# Side-chain swaps in a nanobody against a Vibrio Mor-domain protein

The target is a *Vibrio* protein containing a Mor transcription activator domain, and the binder is a nanobody.

Target sequence: MHNQVTINEVNKKLSSINTKKLPERIQFLIDLVGLNDTYLFVSACSGKKLYIPKNPERSKLRKIVSQHALNIISQHFSGEIIEVPKVENFHRLIRNLIIFDWIEQGRTNGEISHAFELSYRQVVNIKKEHHENTLGITS

Starting nanobody: QLQLVESGGGLVQAGGSLRLSCTASGSSDAMGWFRQGPGKEREFVASIAIRRGTTFYVDSVKGRFTISRDNAKNTLYLQMNSLKSEDTAVYYCAAGESLNDGDFDHWGKGTRVTVSS

This is the structural model for those sequences.
């Protein structure tokens, strides 16, 4: 359930996500325009096929991303239709970071399962990931 | 601490060429060149994404400047051709997280390029 991921939680957690866990297409966009402008772009156009005009002033992105990011995207994708990745890729990672905070606060599996509308199995898997991160082990 | 050391600056006549180099002490996601002309603010020139090799240039240098990188030497280059007097500036090597000019957070001390008419 993504209603636990608000704009305030994004602002707090976005810089802390492990971008290597994102799909390659999102990692490529981050290489181009940075994490914040990639999130803004993906959030605004999530899952859509988007035409990128040669002239940046004609772009749907003009009021969404920074001017420099707009120029980069237009230069790279000029005249192409691109399939924009789904924003859920970000929100899942941000949700898990919030759950890691709840684990550190001593919240129970039941509390986490209820608040985030996750199964107990999903909560157990997220706790395993957190434990591995604290030991320097990543899966 | 990531350290960036530029070299290759000098005096060159208009229409000439010059190649700048920047050696990095570590890795980054992107590298780039910025410049600051007399009485001007620092401006973006070119950048390259390290993993994929994707490049981006400011319009005023497209077709004249080429950014490239030698991965084995961890060295960034800027080949500057058809130089104009307005290219006169201190050129800074920079490293950061993306091609976006707002994402550069490590800077060299700069190398001076003077283009005479």

The site is mostly helical. One stretch of the target presents acidic Glu24, Asp31 and Asp37 around hydrophobic Phe28, Leu32 and Val33, with Gly34 in a loop. Another contributes His68, Ala69, Asn71, Ile72, Gln75 and His76. Numbering runs sequentially along each chain and follows no antibody scheme.

All structures here, and all verdicts on whether a swap helps, hurts or leaves binding alone, come from computation rather than experiment. Each candidate is compared with the parent sequence, the best design up to that point.

## 1. Isoleucine in place of Thr54

The binder's Thr54 rests against the target's Leu32. With isoleucine, predicted affinity rises, and the swap enters the parent sequence.

Ile54 keeps that contact and also reaches the target's Phe28 and His76. Both side chains branch at the beta carbon, but isoleucine is larger and has no hydroxyl, which probably suits this largely nonpolar patch.

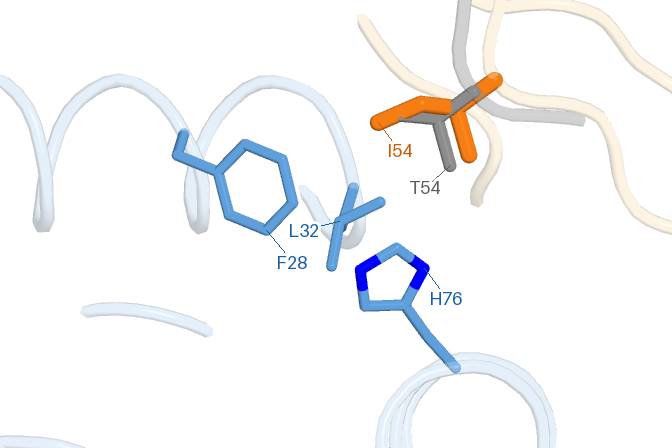
Isoleucine (orange) in place of Thr54 (gray), with target Phe28, Leu32 and His76 (blue). The close-ups each come from a single predicted structure, whose polar contacts are dashed; only those that persist from model to model count as bonds in the text.

## 2. Glutamate in place of Asp101

The binder's Asp101 lies against the target's His68 and hydrogen-bonds to it through its own backbone. Predicted affinity is about the same with glutamate, so the parent sequence stands.

Glu101 makes the same contacts. The charge is conserved, and a backbone bond need not depend on side-chain length.

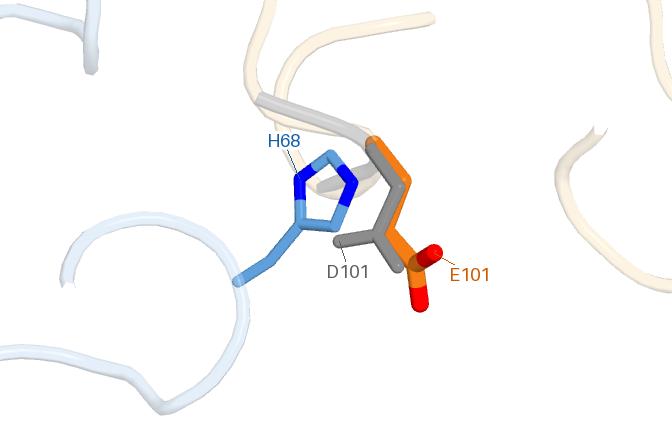
Glutamate in place of Asp101, with target His68.

## 3. Histidine in place of Asp103

The binder's Asp103 only grazes the target's Val33 and Gly34. This candidate is predicted to bind far more weakly and is set aside.

No reliable model of its complex emerges. Such slight contacts do not explain the loss, though aspartate might help shape the binder's own loop.

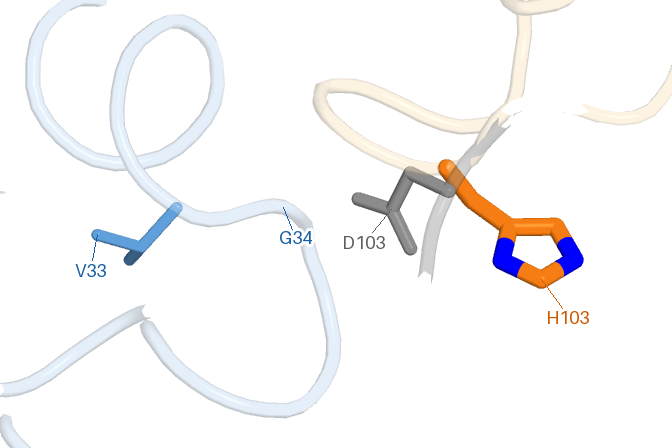
Histidine in place of Asp103, overlaid on the parent's pose, with target Val33 and Gly34.

## 4. Histidine in place of Ala49

The binder's Ala49 scarcely reaches the target's Asp31. Histidine is predicted to stabilize the complex greatly and is carried forward.

His49 packs against Asp31, while the binder's Asn100 trades its hydrogen bond to the target's His68 for a packing contact. The ring probably fills space that a methyl group leaves empty, and it offers the carboxylate a polar neighbor.

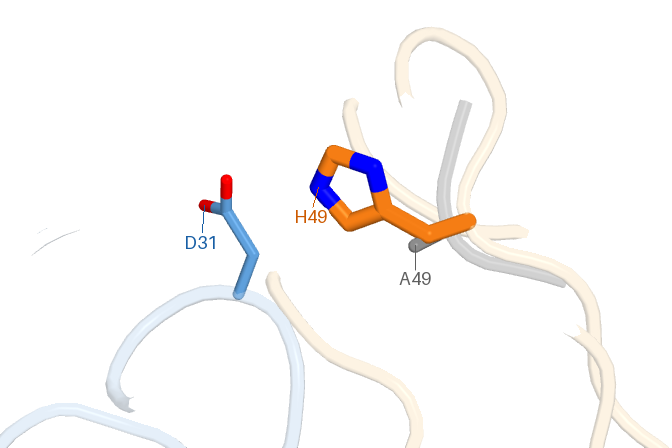
Histidine in place of Ala49, with target Asp31.

## 5. Glutamate in place of Asp101, alongside His49

In the new parent sequence, Asp101 still meets the target's His68 through packing and a backbone hydrogen bond. Predicted binding is again essentially unchanged, and aspartate stays.

Glu101 reproduces both contacts, suggesting that either acid serves here.

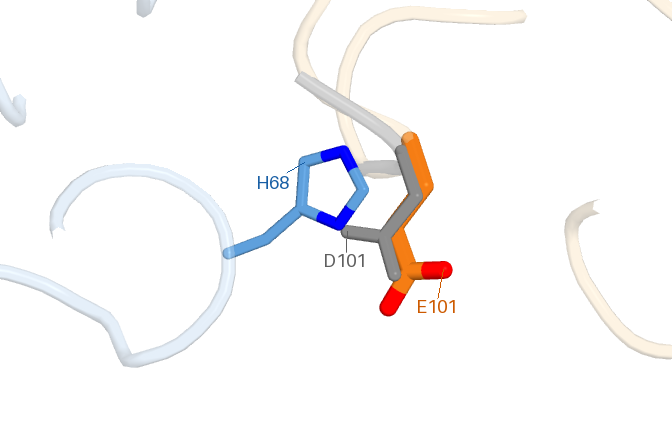
Glutamate in place of Asp101, beside target His68.

## 6. Leucine in place of Ser98

The binder's Ser98 sits against the target's Asp31 and Val33 and hydrogen-bonds to the backbone of Gly34. Predicted affinity falls steeply with leucine, so serine remains.

The candidate cannot be placed on the target with confidence. Leucine lacks the hydroxyl and is probably too bulky so near the target's main chain.

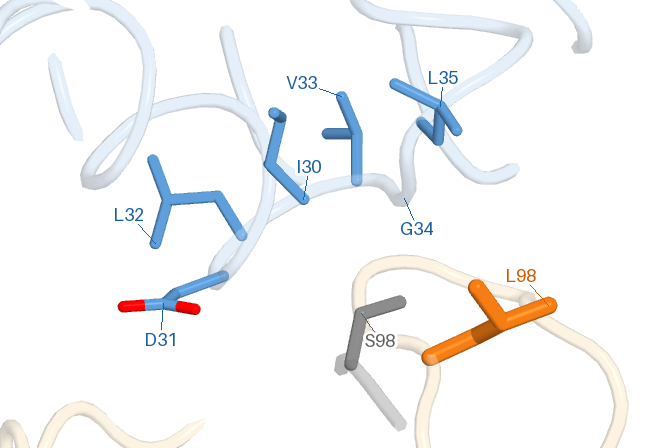
Leucine in place of Ser98, overlaid on the parent's pose, with target Ile30 through Leu35.

## 7. Lysine in place of Arg52

The binder's Arg52 forms salt bridges with the target's Glu24 and Asp31 and lies against Phe28 and Asp31. Lysine is predicted to destabilize the complex severely and is not kept.

Lys52 merely brushes Asp31. The binder also loses Ile54's contact with target His76 and Lys62's hydrogen bond to target Gln75. Charge alone seems insufficient: arginine's broad, flat guanidinium can span neighboring acids in a way that lysine's compact amine may not.

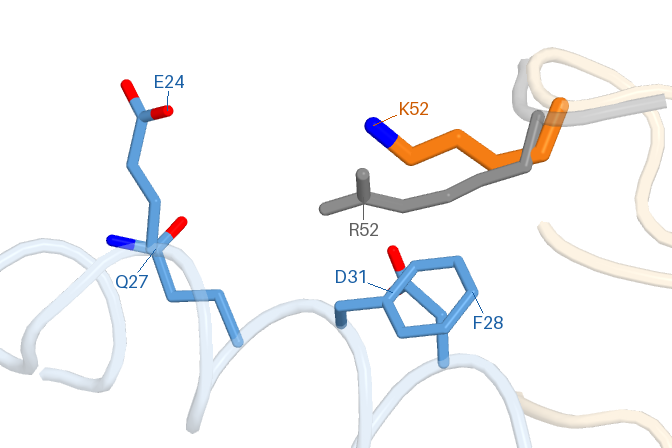
Lysine in place of Arg52, with target Glu24, Gln27, Phe28 and Asp31.

## 8. Swaps at positions 52, 55 and 100

This candidate has tyrosine in place of Arg52, asparagine in place of Thr55 and methionine in place of Asn100. Arg52 bridges the target's Glu24 and Asp31, and Thr55's backbone bonds to target Gln75. Asn100 hydrogen-bonds to the target's Asp37 and Val33 backbone and touches His68. Predicted affinity falls sharply, and the parent sequence is retained.

The model gives no dependable pose. Losing the polar groups at 52 and 100 is a plausible cause, but the swaps cannot be judged separately.

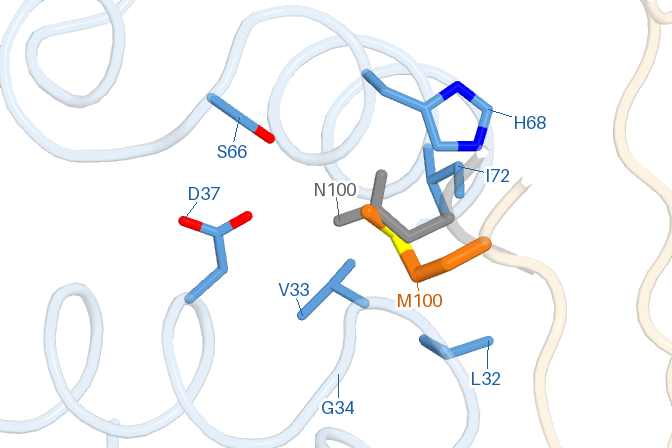
Methionine in place of Asn100, with target residues including Val33, Asp37 and His68.

## 9. Swaps at positions 49, 54 and 56

Here the binder carries alanine in place of His49, threonine in place of Ile54 and tyrosine in place of Phe56. His49 touches target Asp31, and Ile54 meets target Phe28, Leu32 and His76. Phe56 lies along the target's His68, Asn71, Ile72 and Gln75. The combination is predicted to bind much more weakly and is dropped.

Its bound arrangement is uncertain. Undoing two favorable swaps could account for the loss, so this says little about tyrosine.

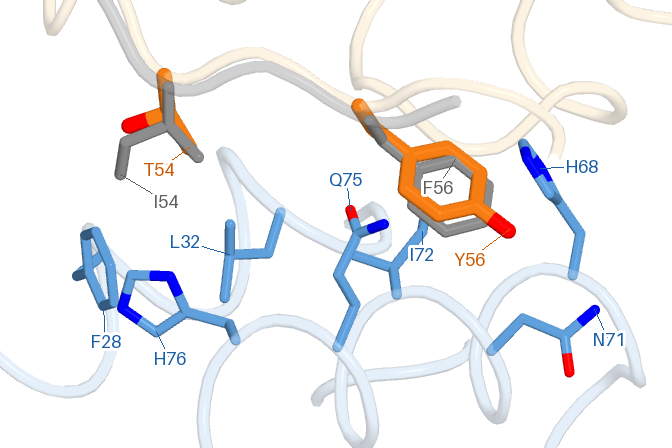
Tyrosine in place of Phe56 and threonine in place of Ile54, with target residues including Phe28, Leu32, Ile72 and Gln75.

## 10. Swaps at positions 49, 56 and 101

Alanine in place of His49 and tyrosine in place of Phe56 now accompany glutamate in place of Asp101. In the parent sequence, His49 contacts target Asp31, while Phe56 and Asp101 share target His68. These swaps are predicted to destabilize the complex strongly and are not adopted.

Ala49 hardly meets Asp31. Tyr56 keeps the target's Asn71, Ile72 and Gln75 but leaves His68, which now hydrogen-bonds to Glu101's side chain. The binder's Arg51 gains a bond to target Gln27, and Thr55 loses its bond to Gln75. Given candidate 4, removing His49 is the likeliest cause, although it is not isolated here.

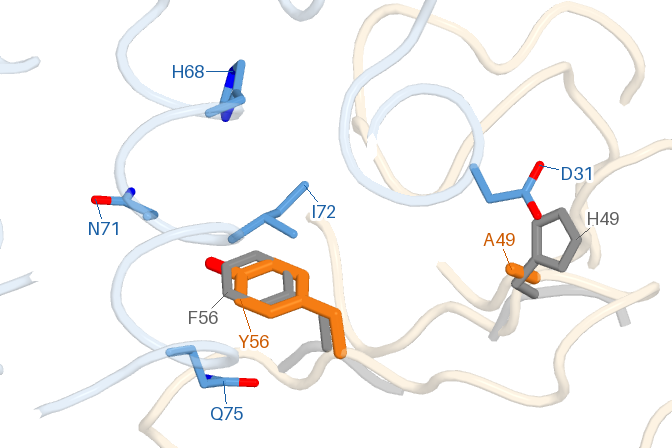
Tyrosine in place of Phe56 and alanine in place of His49, with target Asp31, His68, Asn71, Ile72 and Gln75.

## 11. Swaps at positions 56, 97 and 101

This candidate combines tyrosine in place of Phe56, arginine in place of Glu97 and glutamate in place of Asp101. Phe56 and Asp101 contact the target helix bearing His68, whereas Glu97 has no lasting target contact. It is predicted to bind more tightly, and all three swaps join the parent sequence.

Tyr56 and Glu101 behave as in candidate 10, and Arg97 finds no steady partner on the target. The binder's Tyr57 backbone bonds to target Gln75, replacing bonds from Thr55 and Lys62. Binder Asn100 gains contact with target Ile72, while binder Phe44 leaves His68. The charge reversal at 97 might complement the acidic site from a distance, but no single swap can take the credit.

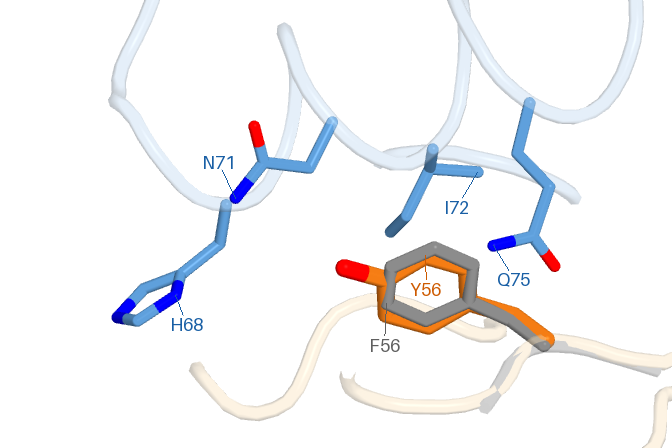
Tyrosine in place of Phe56, with target His68, Asn71, Ile72 and Gln75.

## 12. Arginine in place of His49

The binder's His49 now hydrogen-bonds to the target's Asp31 as well as packing against it. Arginine brings a large fall in predicted affinity, so histidine stays.

No trustworthy pose results. Although arginine often pairs well with aspartate, it may be too long for this space, or be repelled by the binder's Arg51 and Arg52.

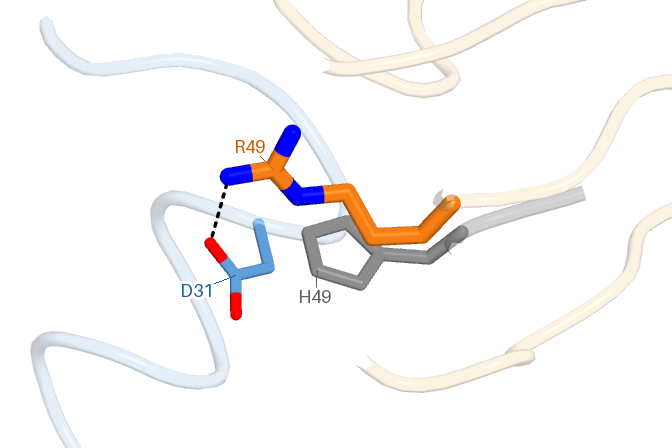
Arginine in place of His49, with target Asp31.

## 13. Tyrosine in place of Arg52

The binder's Arg52 pairs with the target's Glu24 and Asp31 and rests on Phe28. With tyrosine as the only swap, binding is predicted to be far weaker, and the parent sequence holds.

Tyr52 packs against Phe28 and Asp31 and hydrogen-bonds to the latter, but forms no salt bridge. Asp31 also loses its hydrogen bond and salt bridge with the binder's His49 and Arg51, respectively. A neutral ring apparently cannot sustain this charged network.

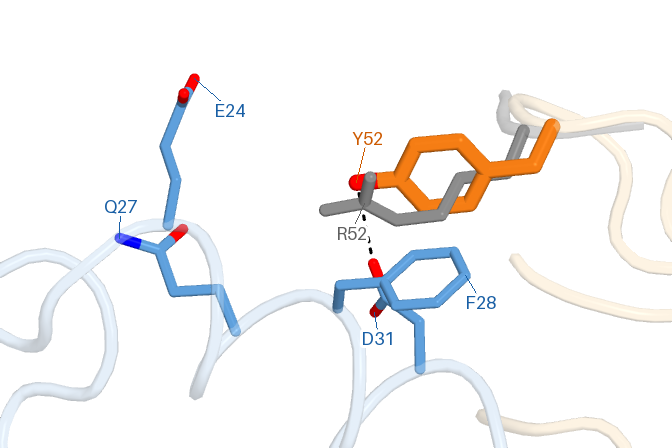
Tyrosine in place of Arg52, with target Glu24, Gln27, Phe28 and Asp31.

## 14. Swaps at positions 55, 100 and 103

The binder receives asparagine in place of Thr55, tryptophan in place of Asn100 and methionine in place of Asp103. Thr55 skims target Gln75, and Asp103 skims target Val33 and Gly34. Asn100 hydrogen-bonds to the target's Asp37 and the backbone of Leu32 and Val33. Predicted affinity falls a long way, and none of the swaps is kept.

The complex cannot be modelled reliably. Tryptophan may crowd the space that asparagine occupies, and candidate 3 suggests that losing Asp103 could also contribute.

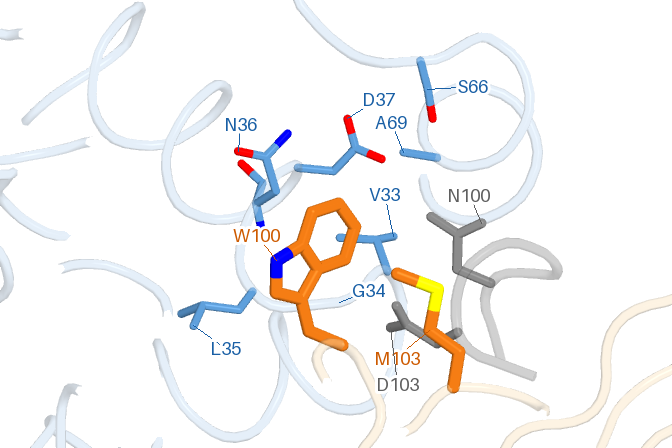
Tryptophan in place of Asn100 and methionine in place of Asp103, overlaid on the parent's pose, with target Val33 through Asp37, Ser66 and Ala69.

## 15. Swaps at positions 49, 51 and 99

The swaps are leucine in place of His49, isoleucine in place of Arg51 and tyrosine in place of Leu99. His49 and Arg51 both engage target Asp31. Leu99 packs against the target's Leu32 and Ile72 and pairs backbone to backbone with Asp31 and Leu32. The set is predicted to destabilize the complex greatly and is discarded.

No clear binding mode appears. Asp31 would lose polar partners, and tyrosine may not fit leucine's space, but their shares of the loss are unknown.

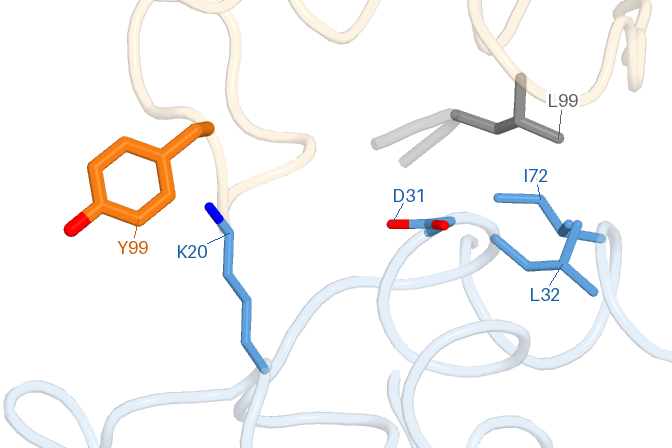
Tyrosine in place of Leu99, overlaid on the parent's pose, with target Lys20, Asp31, Leu32 and Ile72.

## 16. Isoleucine in place of Asn100

The binder's Asn100 hydrogen-bonds to the target's Leu32, Val33 and Asp37 and packs against Val33 and Ile72. The isoleucine candidate is predicted to bind more weakly, so asparagine remains.

Ile100 touches the target's Val33, His68, Ala69 and Ile72, but the hydrogen bonds at this position disappear, as do those from the binder's His49 and Tyr57. Broader nonpolar contact does not seem to repay that loss.

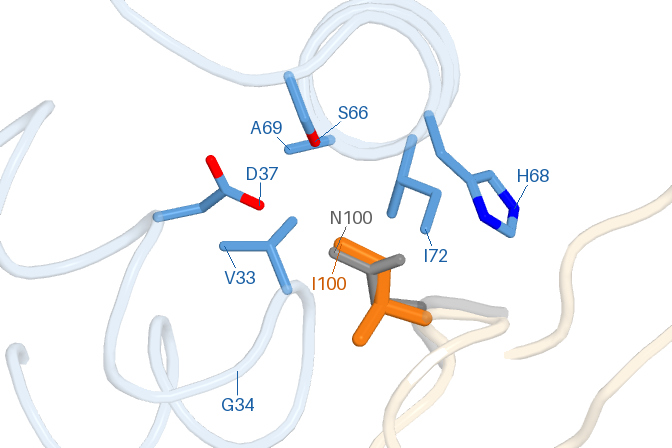
Isoleucine in place of Asn100, with target residues including Val33, Asp37, His68, Ala69 and Ile72.

## 17. Isoleucine in place of Ser98

In the present parent sequence, Ser98 lies against the target's Asp31. Predicted affinity falls heavily with isoleucine, and the swap is rejected.

Ile98 contacts the target's Asp31 and Gly34. However, binder Asn100 loses its hydrogen bonds to target Val33 and Asp37, and His49 loses its bond to Asp31. As with leucine, bulk is the likely problem, here apparently displacing neighbors.

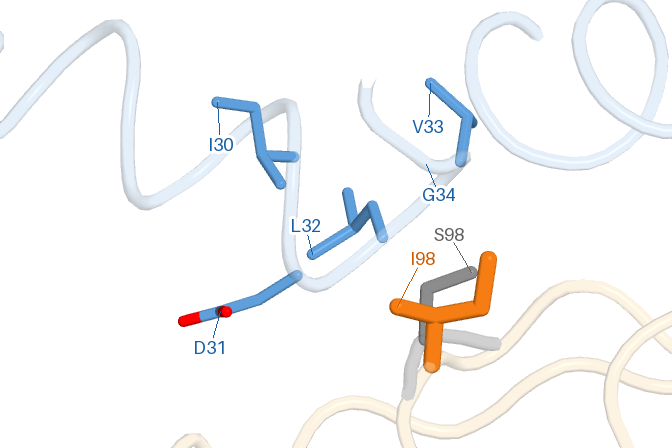
Isoleucine in place of Ser98, with target Ile30 through Gly34.

## 18. Asparagine in place of Arg52

The binder's Arg52 spans the target's Glu24 and Asp31 while touching Phe28. Asparagine is predicted to weaken binding greatly, and arginine is retained.

Asn52 makes only glancing contact with Phe28 and Asp31. Taken with lysine and tyrosine, this suggests that the position needs arginine's reach, charge and shape together.

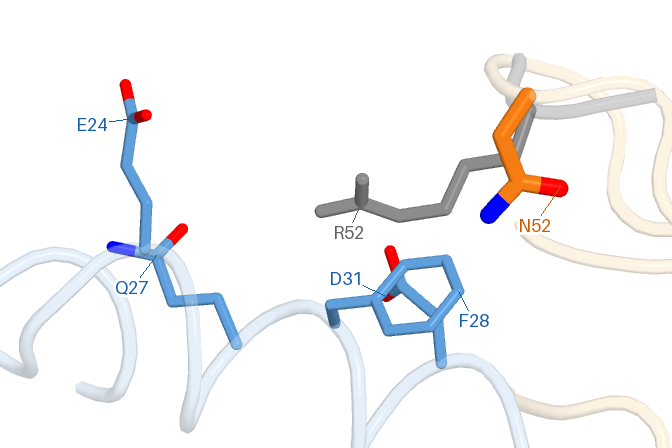
Asparagine in place of Arg52, with target Glu24, Gln27, Phe28 and Asp31.

## The resulting design and the target's preferences

Candidate 11 is the best overall and is predicted to bind far more tightly than the starting nanobody. It differs from the start by His49, Ile54, Tyr56, Arg97 and Glu101.

Its sequence: QLQLVESGGGLVQAGGSLRLSCTASGSSDAMGWFRQGPGKEREFVASIHIRRGITYYVDSVKGRFTISRDNAKNTLYLQMNSLKSEDTAVYYCAAGRSLNEGDFDHWGKGTRVTVSS

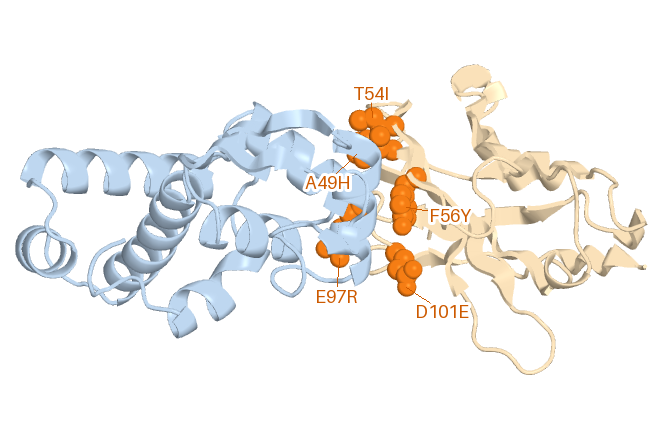
The whole final complex, with the target pale blue, the binder pale orange and side chains that differ from the start as orange spheres.

The predictions favor a binder that surrounds the target's Asp31 with histidine at 49 and arginines at 51 and 52, with Arg52 also reaching target Glu24. Beside this network, the binder's nonpolar Ile54 and Leu99 cover the target's Phe28, Leu32 and Ile72, and an aromatic ring at 56 lies along target Asn71, Ile72 and Gln75. The binder's loop does best with small serine at 98 and hydrogen-bonding asparagine at 100, and it accepts either acid at 101. Tyr56 and Arg97 are supported only as part of a combination.

The predictions argue against bulky nonpolar residues at 98, alanine or arginine at 49, and replacing Arg52, even with lysine. They also disfavor trading the hydrogen bonds at 100 for nonpolar contact, and they suggest keeping the binder's Asp103, however little of the target it touches.